The target is 5-carboxymethyl-2-hydroxymuconate isomerase from Alphaproteobacteria.

Target sequence: MPHCIIEYSKNLQKSIEPSALISVVHQAAIECGLFEPDDIRSRAVAFDDHQIRADKHSFIHVTLRIMIGRSTAQKQQLSREIMAALETLKLSSIIFSVEICDIDQTTYTKVTL

Starting minibinder: VSFLQANAMKNMSPRQQARRLRRIIRSLRRQIRRFRRKLKQGKLSPEQRRTNRAVIAFLRRKLRRVKKAYRAAKKQEGSSSGSSSHD

Modelled complex:
Amino acid sequence: MPHCIIEYSKNLQKSIEPSALISVVHQAAIECGLFEPDDIRSRAVAFDDHQIRADKHSFIHVTLRIMIGRSTAQKQQLSREIMAALETLKLSSIIFSVEICDIDQTTYTKVTL
Amino acid sequence: VSFLQANAMKNMSPRQQARRLRRIIRSLRRQIRRFRRKLKQGKLSPEQRRTNRAVIAFLRRKLRRVKKAYRAAKKQEGSSSGSSSHD
Repeated sequence: MPHCIIEYSKNLQKSIEPSALISVVHQAAIECGLFEPDDIRSRAVAFDDHQIRADKHSFIHVTLRIMIGRSTAQKQQLSREIMAALETLKLSSIIFSVEICDIDQTTYTKVTL
Repeated sequence: VSFLQANAMKNMSPRQQARRLRRIIRSLRRQIRRFRRKLKQGKLSPEQRRTNRAVIAFLRRKLRRVKKAYRAAKKQEGSSSGSSSHD
């Protein structure tokens, strides 16, 4: 069950709606083909305060938490696909980062009601 | 359809591939309509309007690729009609 977690600096809201950011990441995750589309859960949180290198103004960090079992090559390609999708937004003075984390299958629980 | 998307579908029949791709098409169309409505509402800043247009363009590029793959899967579904076995 993939979770797309988007952390970003609040100053970006003047440039992009959070729903647009979520949609770009969510659709990129769908197109990667590793997951059932309906299983993908995406969310974003703004940070009111941040400190990064002085010559940059904003950040977006995307964590994809995915069930364990994908190869390193698959995870690397997923990371590159998410990064390419973020770059289409044409944002400036910004740091992008993406990481792929494995979910421990033995402790993960989900119910849909 | 990306390299990873194509790999995930390699074990599916053309009919299964078409169903998956149709779900993706519906999702993309829904999101495009959502952002087009937001542009009409006039609540966005100039910068937000620019990025919403970029998102629509991104989604439309994805939609075109997925529709192409969908048409290919539908063609294979039609051309793979079962032959009758007669002994």

Every structure and outcome here comes from computer prediction, with nothing measured in a lab.

## Round 1

Q: What does A54->N do in the binder's second helix?

A: Predicted affinity holds steady, so the parent sequence stays. Alanine only grazes target T88, while asparagine hydrogen-bonds to the backbone of target L89, without evident benefit.

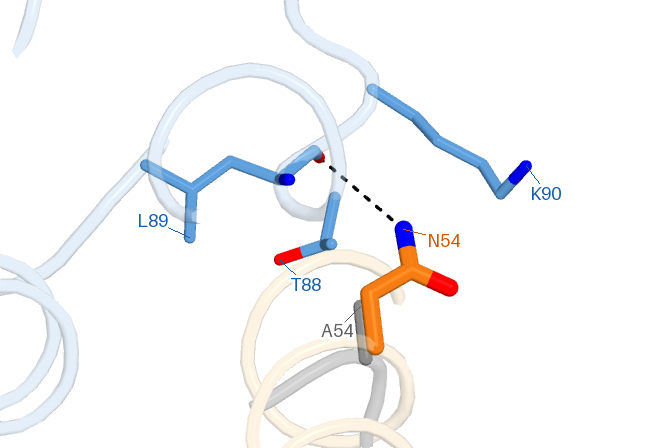
A54->N near target T88, L89 and K90, with the old side chain gray, the new orange and target residues blue. In every panel, a dashed line is a polar contact in that particular model; a bond that most other predictions lack is treated as absent in the text.

## Round 2

Q: How does L4->A + E47->D + K62->E fare?

A: It scores level with the parent sequence and is set aside. In the binder's opening loop, A4 keeps target C32 but loses Q77 and L78. D47 loosens from target S15, and E62 replaces a salt bridge to target E31 with a like-charge encounter. The lost contacts appear dispensable here.

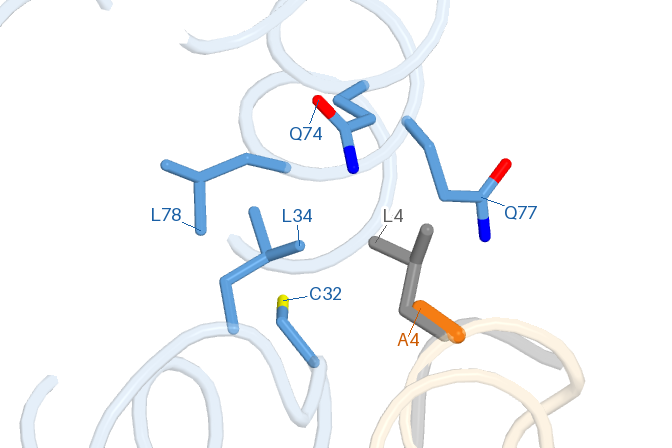
L4->A near target C32, Q77 and L78.

## Round 3

Q: What follows from the helix swaps R23->M + Q48->L + R65->M?

A: The modelled interaction is essentially unchanged, and none is kept. The methionines give up salt bridges to target E36 and E31. L48 trades a hydrogen bond to target Q13's backbone for packing along K14, S15 and I16, which may compensate.

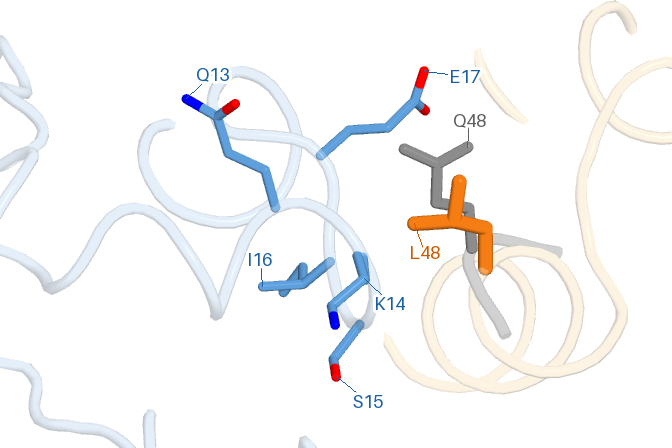
Q48->L beside target Q13 through E17.

## Round 4

Q: Does S2->E + R20->Q + A54->N shift the prediction?

A: Hardly, so the parent sequence stands. E2 loses serine's hold on target E31. In the first helix, Q20 replaces a salt bridge to target E36 with a hydrogen bond and rests against P37. N54 again bonds to target L89's backbone.

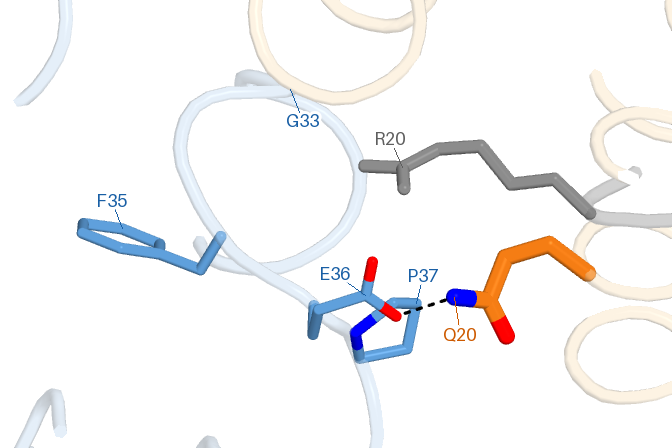
R20->Q near target F35, E36 and P37.

## Round 5

Q: What happens with L4->Y + E47->T + F58->I?

A: Predicted affinity falls sharply, and the swaps are discarded. The variant cannot be placed reliably, so its contacts are unknown. Previously L4 touched target C32, Q77 and L78, E47 touched S15, and F58 covered V24, A85 and T88. No single swap can be blamed.

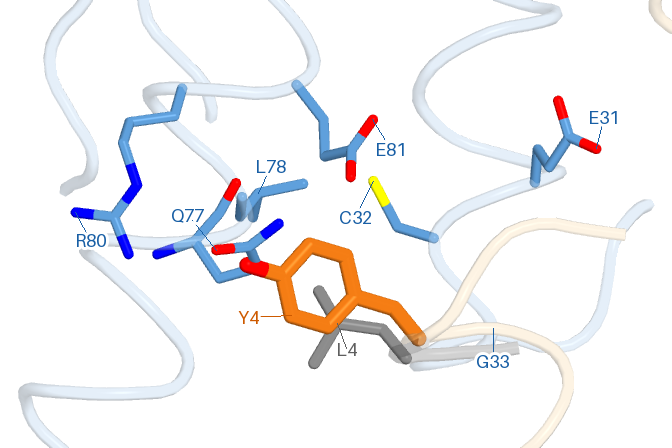
L4->Y laid onto the parent sequence's pose, near target C32, Q77 and L78.

## Round 6

Q: How does V1->I + E47->H + F58->T compare?

A: It underperforms in silico and is dropped. I1 loses a faint contact with target E31, and H47 only brushes K14 and S15. T58 keeps target T88 but leaves V24 and A85; uncovering that nonpolar patch is a plausible cause.

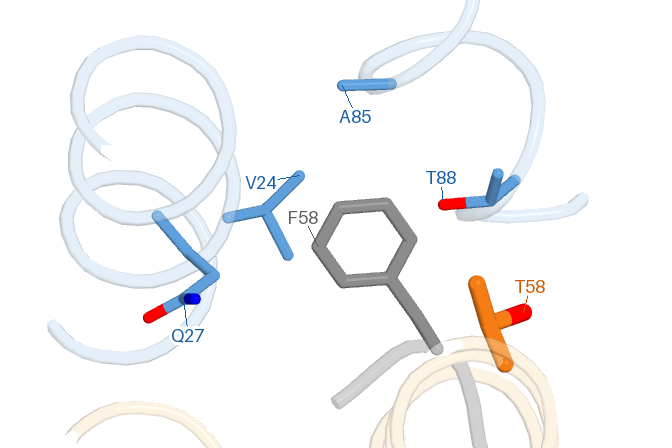
F58->T facing target V24, Q27, A85 and T88.

## Round 7

Q: What does R23->K do in the first helix?

A: Predicted affinity stays put, as does the parent sequence. Both positive side chains form a salt bridge with target E36, so they seem interchangeable.

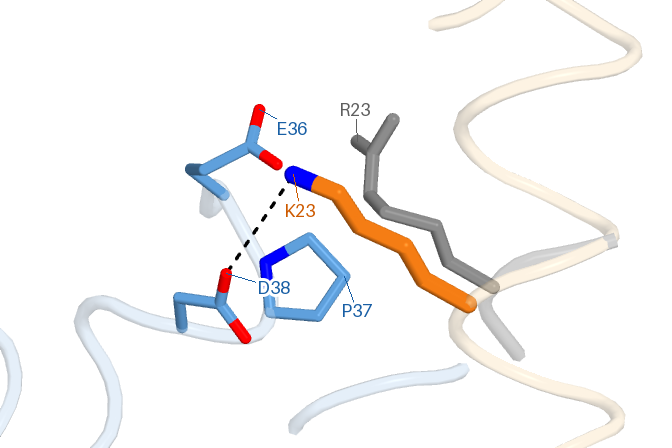
R23->K near target E36, P37 and D38.

## Round 8

Q: What comes of N7->P + A54->N + L59->F?

A: Predicted affinity rises, making this the parent sequence. F59 extends leucine's contact with target Q27 to S23, and N54 bonds to and leans on L89. P7 skims target G33, L34 and Q74, where asparagine had no stable contact, and binder A8 gains a backbone hydrogen bond with G33. Since A54->N alone was neutral, the larger ring or stiffer loop may be responsible.

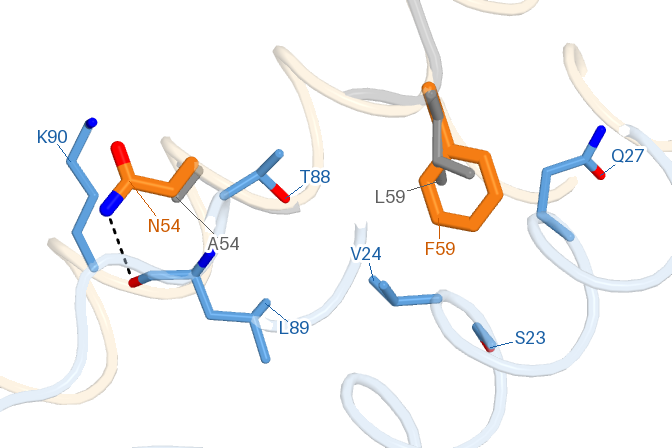
L59->F and A54->N near target S23, Q27 and L89.

## Round 9

Q: Where does F3->Y + R20->Q + L28->I land?

A: It scores above the parent sequence and replaces it. Y3's hydroxyl adds a hydrogen bond to target E31, which phenylalanine only touched. Q20 swaps the salt bridge to target E36 for a hydrogen bond, and I28 preserves packing on Q27. The added bond may help, but no swap is isolated.

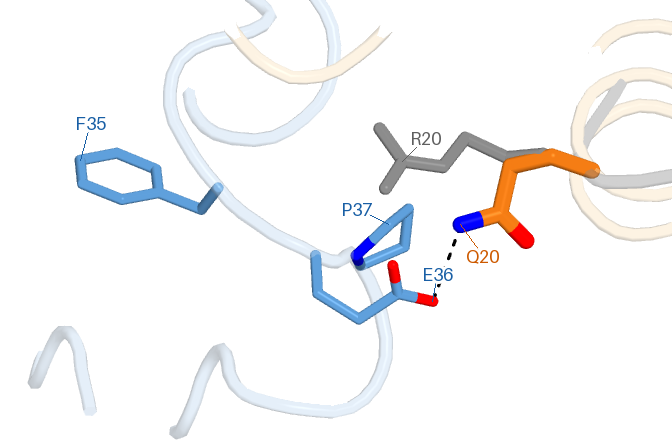
R20->Q beside target F35, E36 and P37.

## Round 10

Q: What is the effect of F58->N in the second helix?

A: The modelled interaction gets much weaker, and the swap is rejected. Phenylalanine spans target V24, Q27, A85 and T88, whereas asparagine reaches only T88. This lone swap suggests that the patch needs a broad nonpolar side chain.

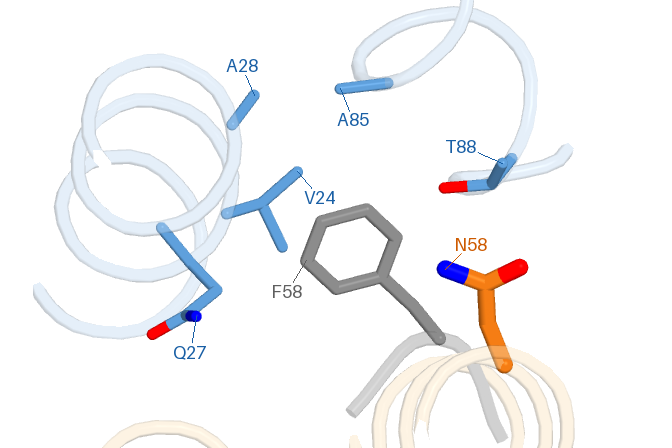
F58->N facing target V24, Q27, A85 and T88.

## Round 11

Q: And K62->S, farther along that helix?

A: It outperforms in silico and becomes the parent sequence. Lysine lay against target E31 and formed a salt bridge with E81; serine hydrogen-bonds directly to E31. A short polar group may simply fit better here.

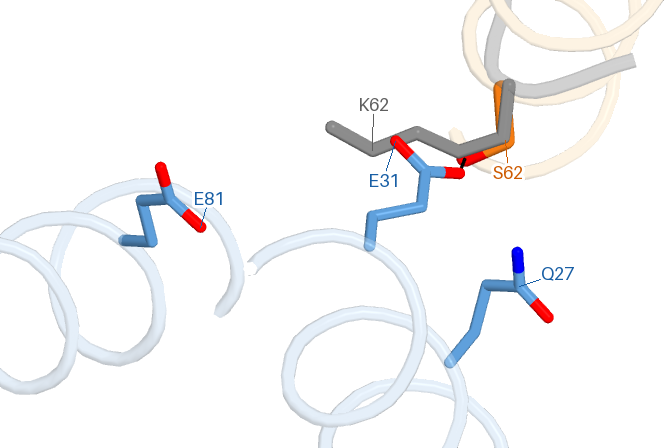
K62->S near target Q27, E31 and E81.

## Round 12

Q: How do the helix swaps I28->H + T51->S + V66->Y perform?

A: They score far below the parent sequence and are abandoned. H28 pulls back from target Q27, S51 keeps threonine's contacts with S15 and I16, and Y66 gains a hydrogen bond to E31. Binder A8 and Q20 lose their bonds to target G33 and E36, so wider rearrangement may outweigh that gain.

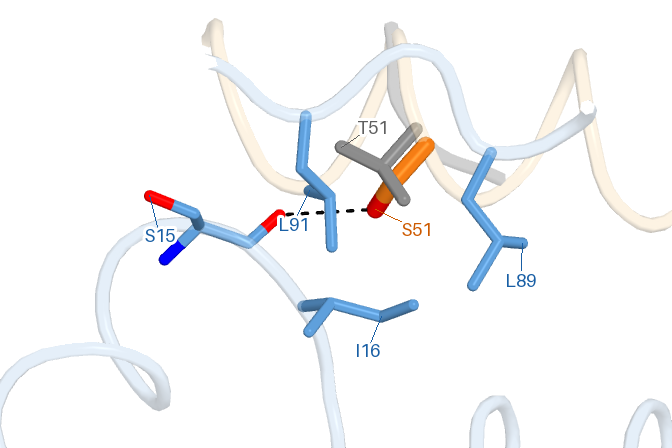
T51->S near target S15, I16, L89 and L91.

## Round 13

Q: What does A8->L + L44->Q + E47->R bring?

A: Predicted affinity barely moves, and none is carried forward. L8 keeps the backbone bond to target G33 and extends to E36. Loop residue Q44 hydrogen-bonds to target E17 instead of packing against it, and R47 settles onto S15. These sites seem accommodating.

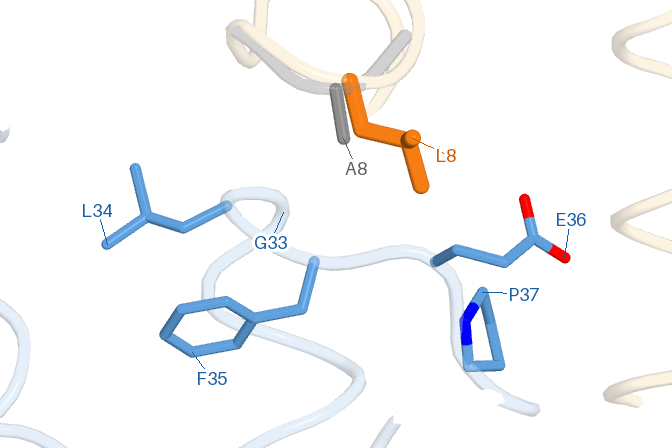
A8->L beside target G33 through P37.

## Round 14

Q: What results from Q48->D + N54->F + F58->W in the second helix?

A: Predicted affinity drops steeply, so the parent sequence stays. D48 loses the hydrogen bond to target Q13's backbone, and F54 the one to L89's. W58 keeps phenylalanine's contacts and adds target A28. Lost bonds or excess bulk could be responsible.

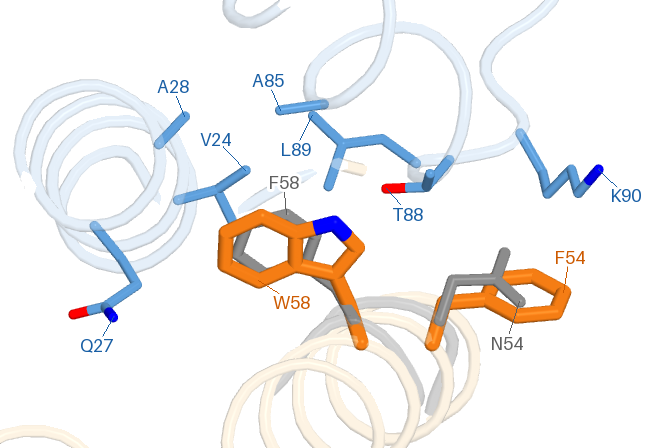
F58->W and N54->F near target V24, A28, T88 and L89.

## Round 15

Q: Does I24->L + E47->F make a difference?

A: The variant ties in silico and is not adopted. In the first helix, L24 keeps target I30 but loses P37. F47, like glutamate, scarcely reaches target K14 and S15, so its ring probably has little to bury.

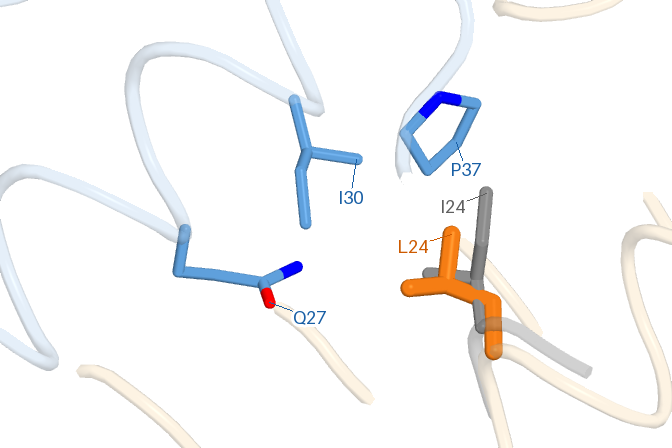
I24->L near target Q27, I30 and P37.

## Round 16

Q: What about Y3->R in the opening loop?

A: The modelled interaction is about as strong, and tyrosine stays. Arginine leaves target E31 for a salt bridge with E81, perhaps offsetting the loss of binder A8's bond to target G33.

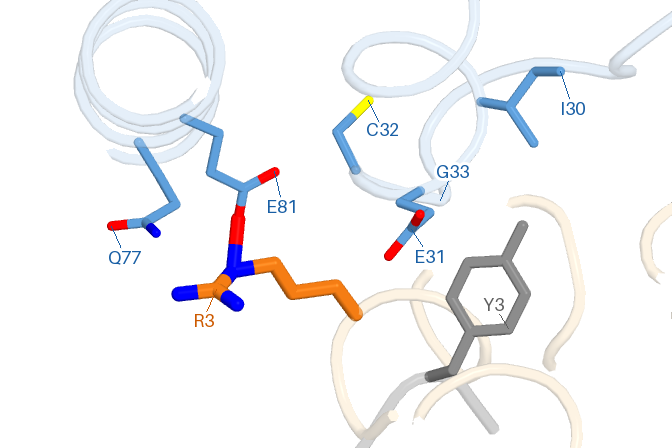
Y3->R near target E31, Q77 and E81.

## Round 17

Q: How does A6->S + Q31->H turn out?

A: The modelled interaction gets stronger, and this becomes the parent sequence. Loop residue S6 touches target G33 as alanine did, while H31 in the first helix loses glutamine's hydrogen bond to target S23. These contacts do not explain the gain, though binder Y3 and A8 now also lie against target G33.

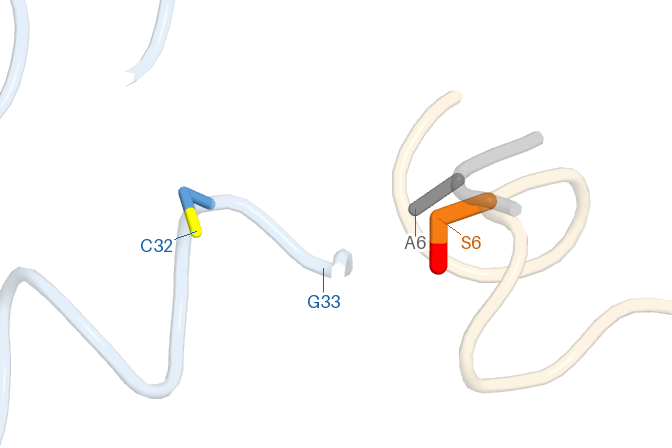
A6->S beside target C32 and G33.

## Round 18

Q: What do the helix swaps R34->Q + F59->N + R65->L yield?

A: The variant underperforms badly in silico and is discarded. Q34 loses a hydrogen bond to target S23, N59 gives up the ring's packing on S23, V24 and Q27, and L65 loses the salt bridge to E31. R65->M was tolerated in round 3, which suggests the other swaps matter more.

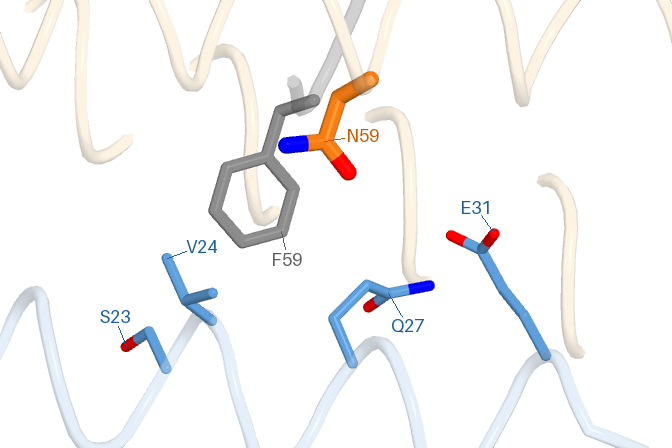
F59->N facing target S23, V24, Q27 and E31.

## Round 19

Q: What is the outcome of P7->T + V55->L + F59->T?

A: Predicted affinity falls a long way, and none is kept. T7 loses target L34, while L55 adds S23 to valine's contacts with A20 and V24. T59 makes no lasting contact. Losing that ring is again a likely cause, though the loop also slips from target G33.

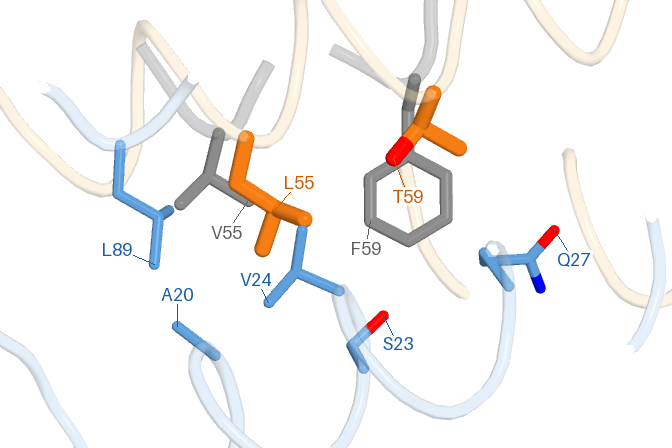
V55->L and F59->T near target A20, S23, V24 and Q27.

## What the target wants

The best design comes from round 17 and scores far above the start, with a confidently predicted interface. It carries F3->Y + A6->S + N7->P + R20->Q + L28->I + Q31->H + A54->N + L59->F + K62->S.

Final sequence: VSYLQSPAMKNMSPRQQARQLRRIIRSIRRHIRRFRRKLKQGKLSPEQRRTNRNVIAFFRRSLRRVKKAYRAAKKQEGSSSGSSSHD

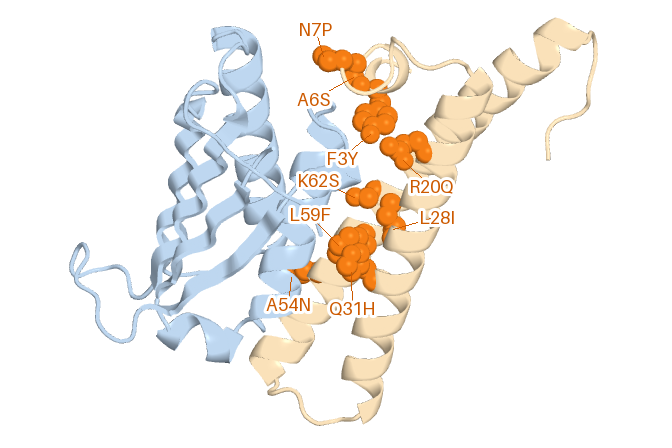
The final complex, with the target pale blue, the binder pale orange and side chains that differ from the start as orange spheres.

The predictions favor a nonpolar core of binder V55, F58 and F59 over target A20, S23, V24, Q27, A85 and T88. Phenylalanine at 58 has the clearest support; the case for 59 rests on combined swaps.

Around that core, they favor serine at binder 62, bonding to target E31. The best design also uses amides at 48 and 54 to bond to the backbone of target Q13 and L89, and lays its proline-containing loop against target G33 and L34, though these features have no isolated benefit. Binder positions 3, 23 and 47 appear more forgiving, and individual salt bridges often seem expendable.

Above all, the predictions argue against small or polar side chains at binder 58 and 59. Extra contacts alone, whether from W58 or Y66, do not ensure higher predicted affinity.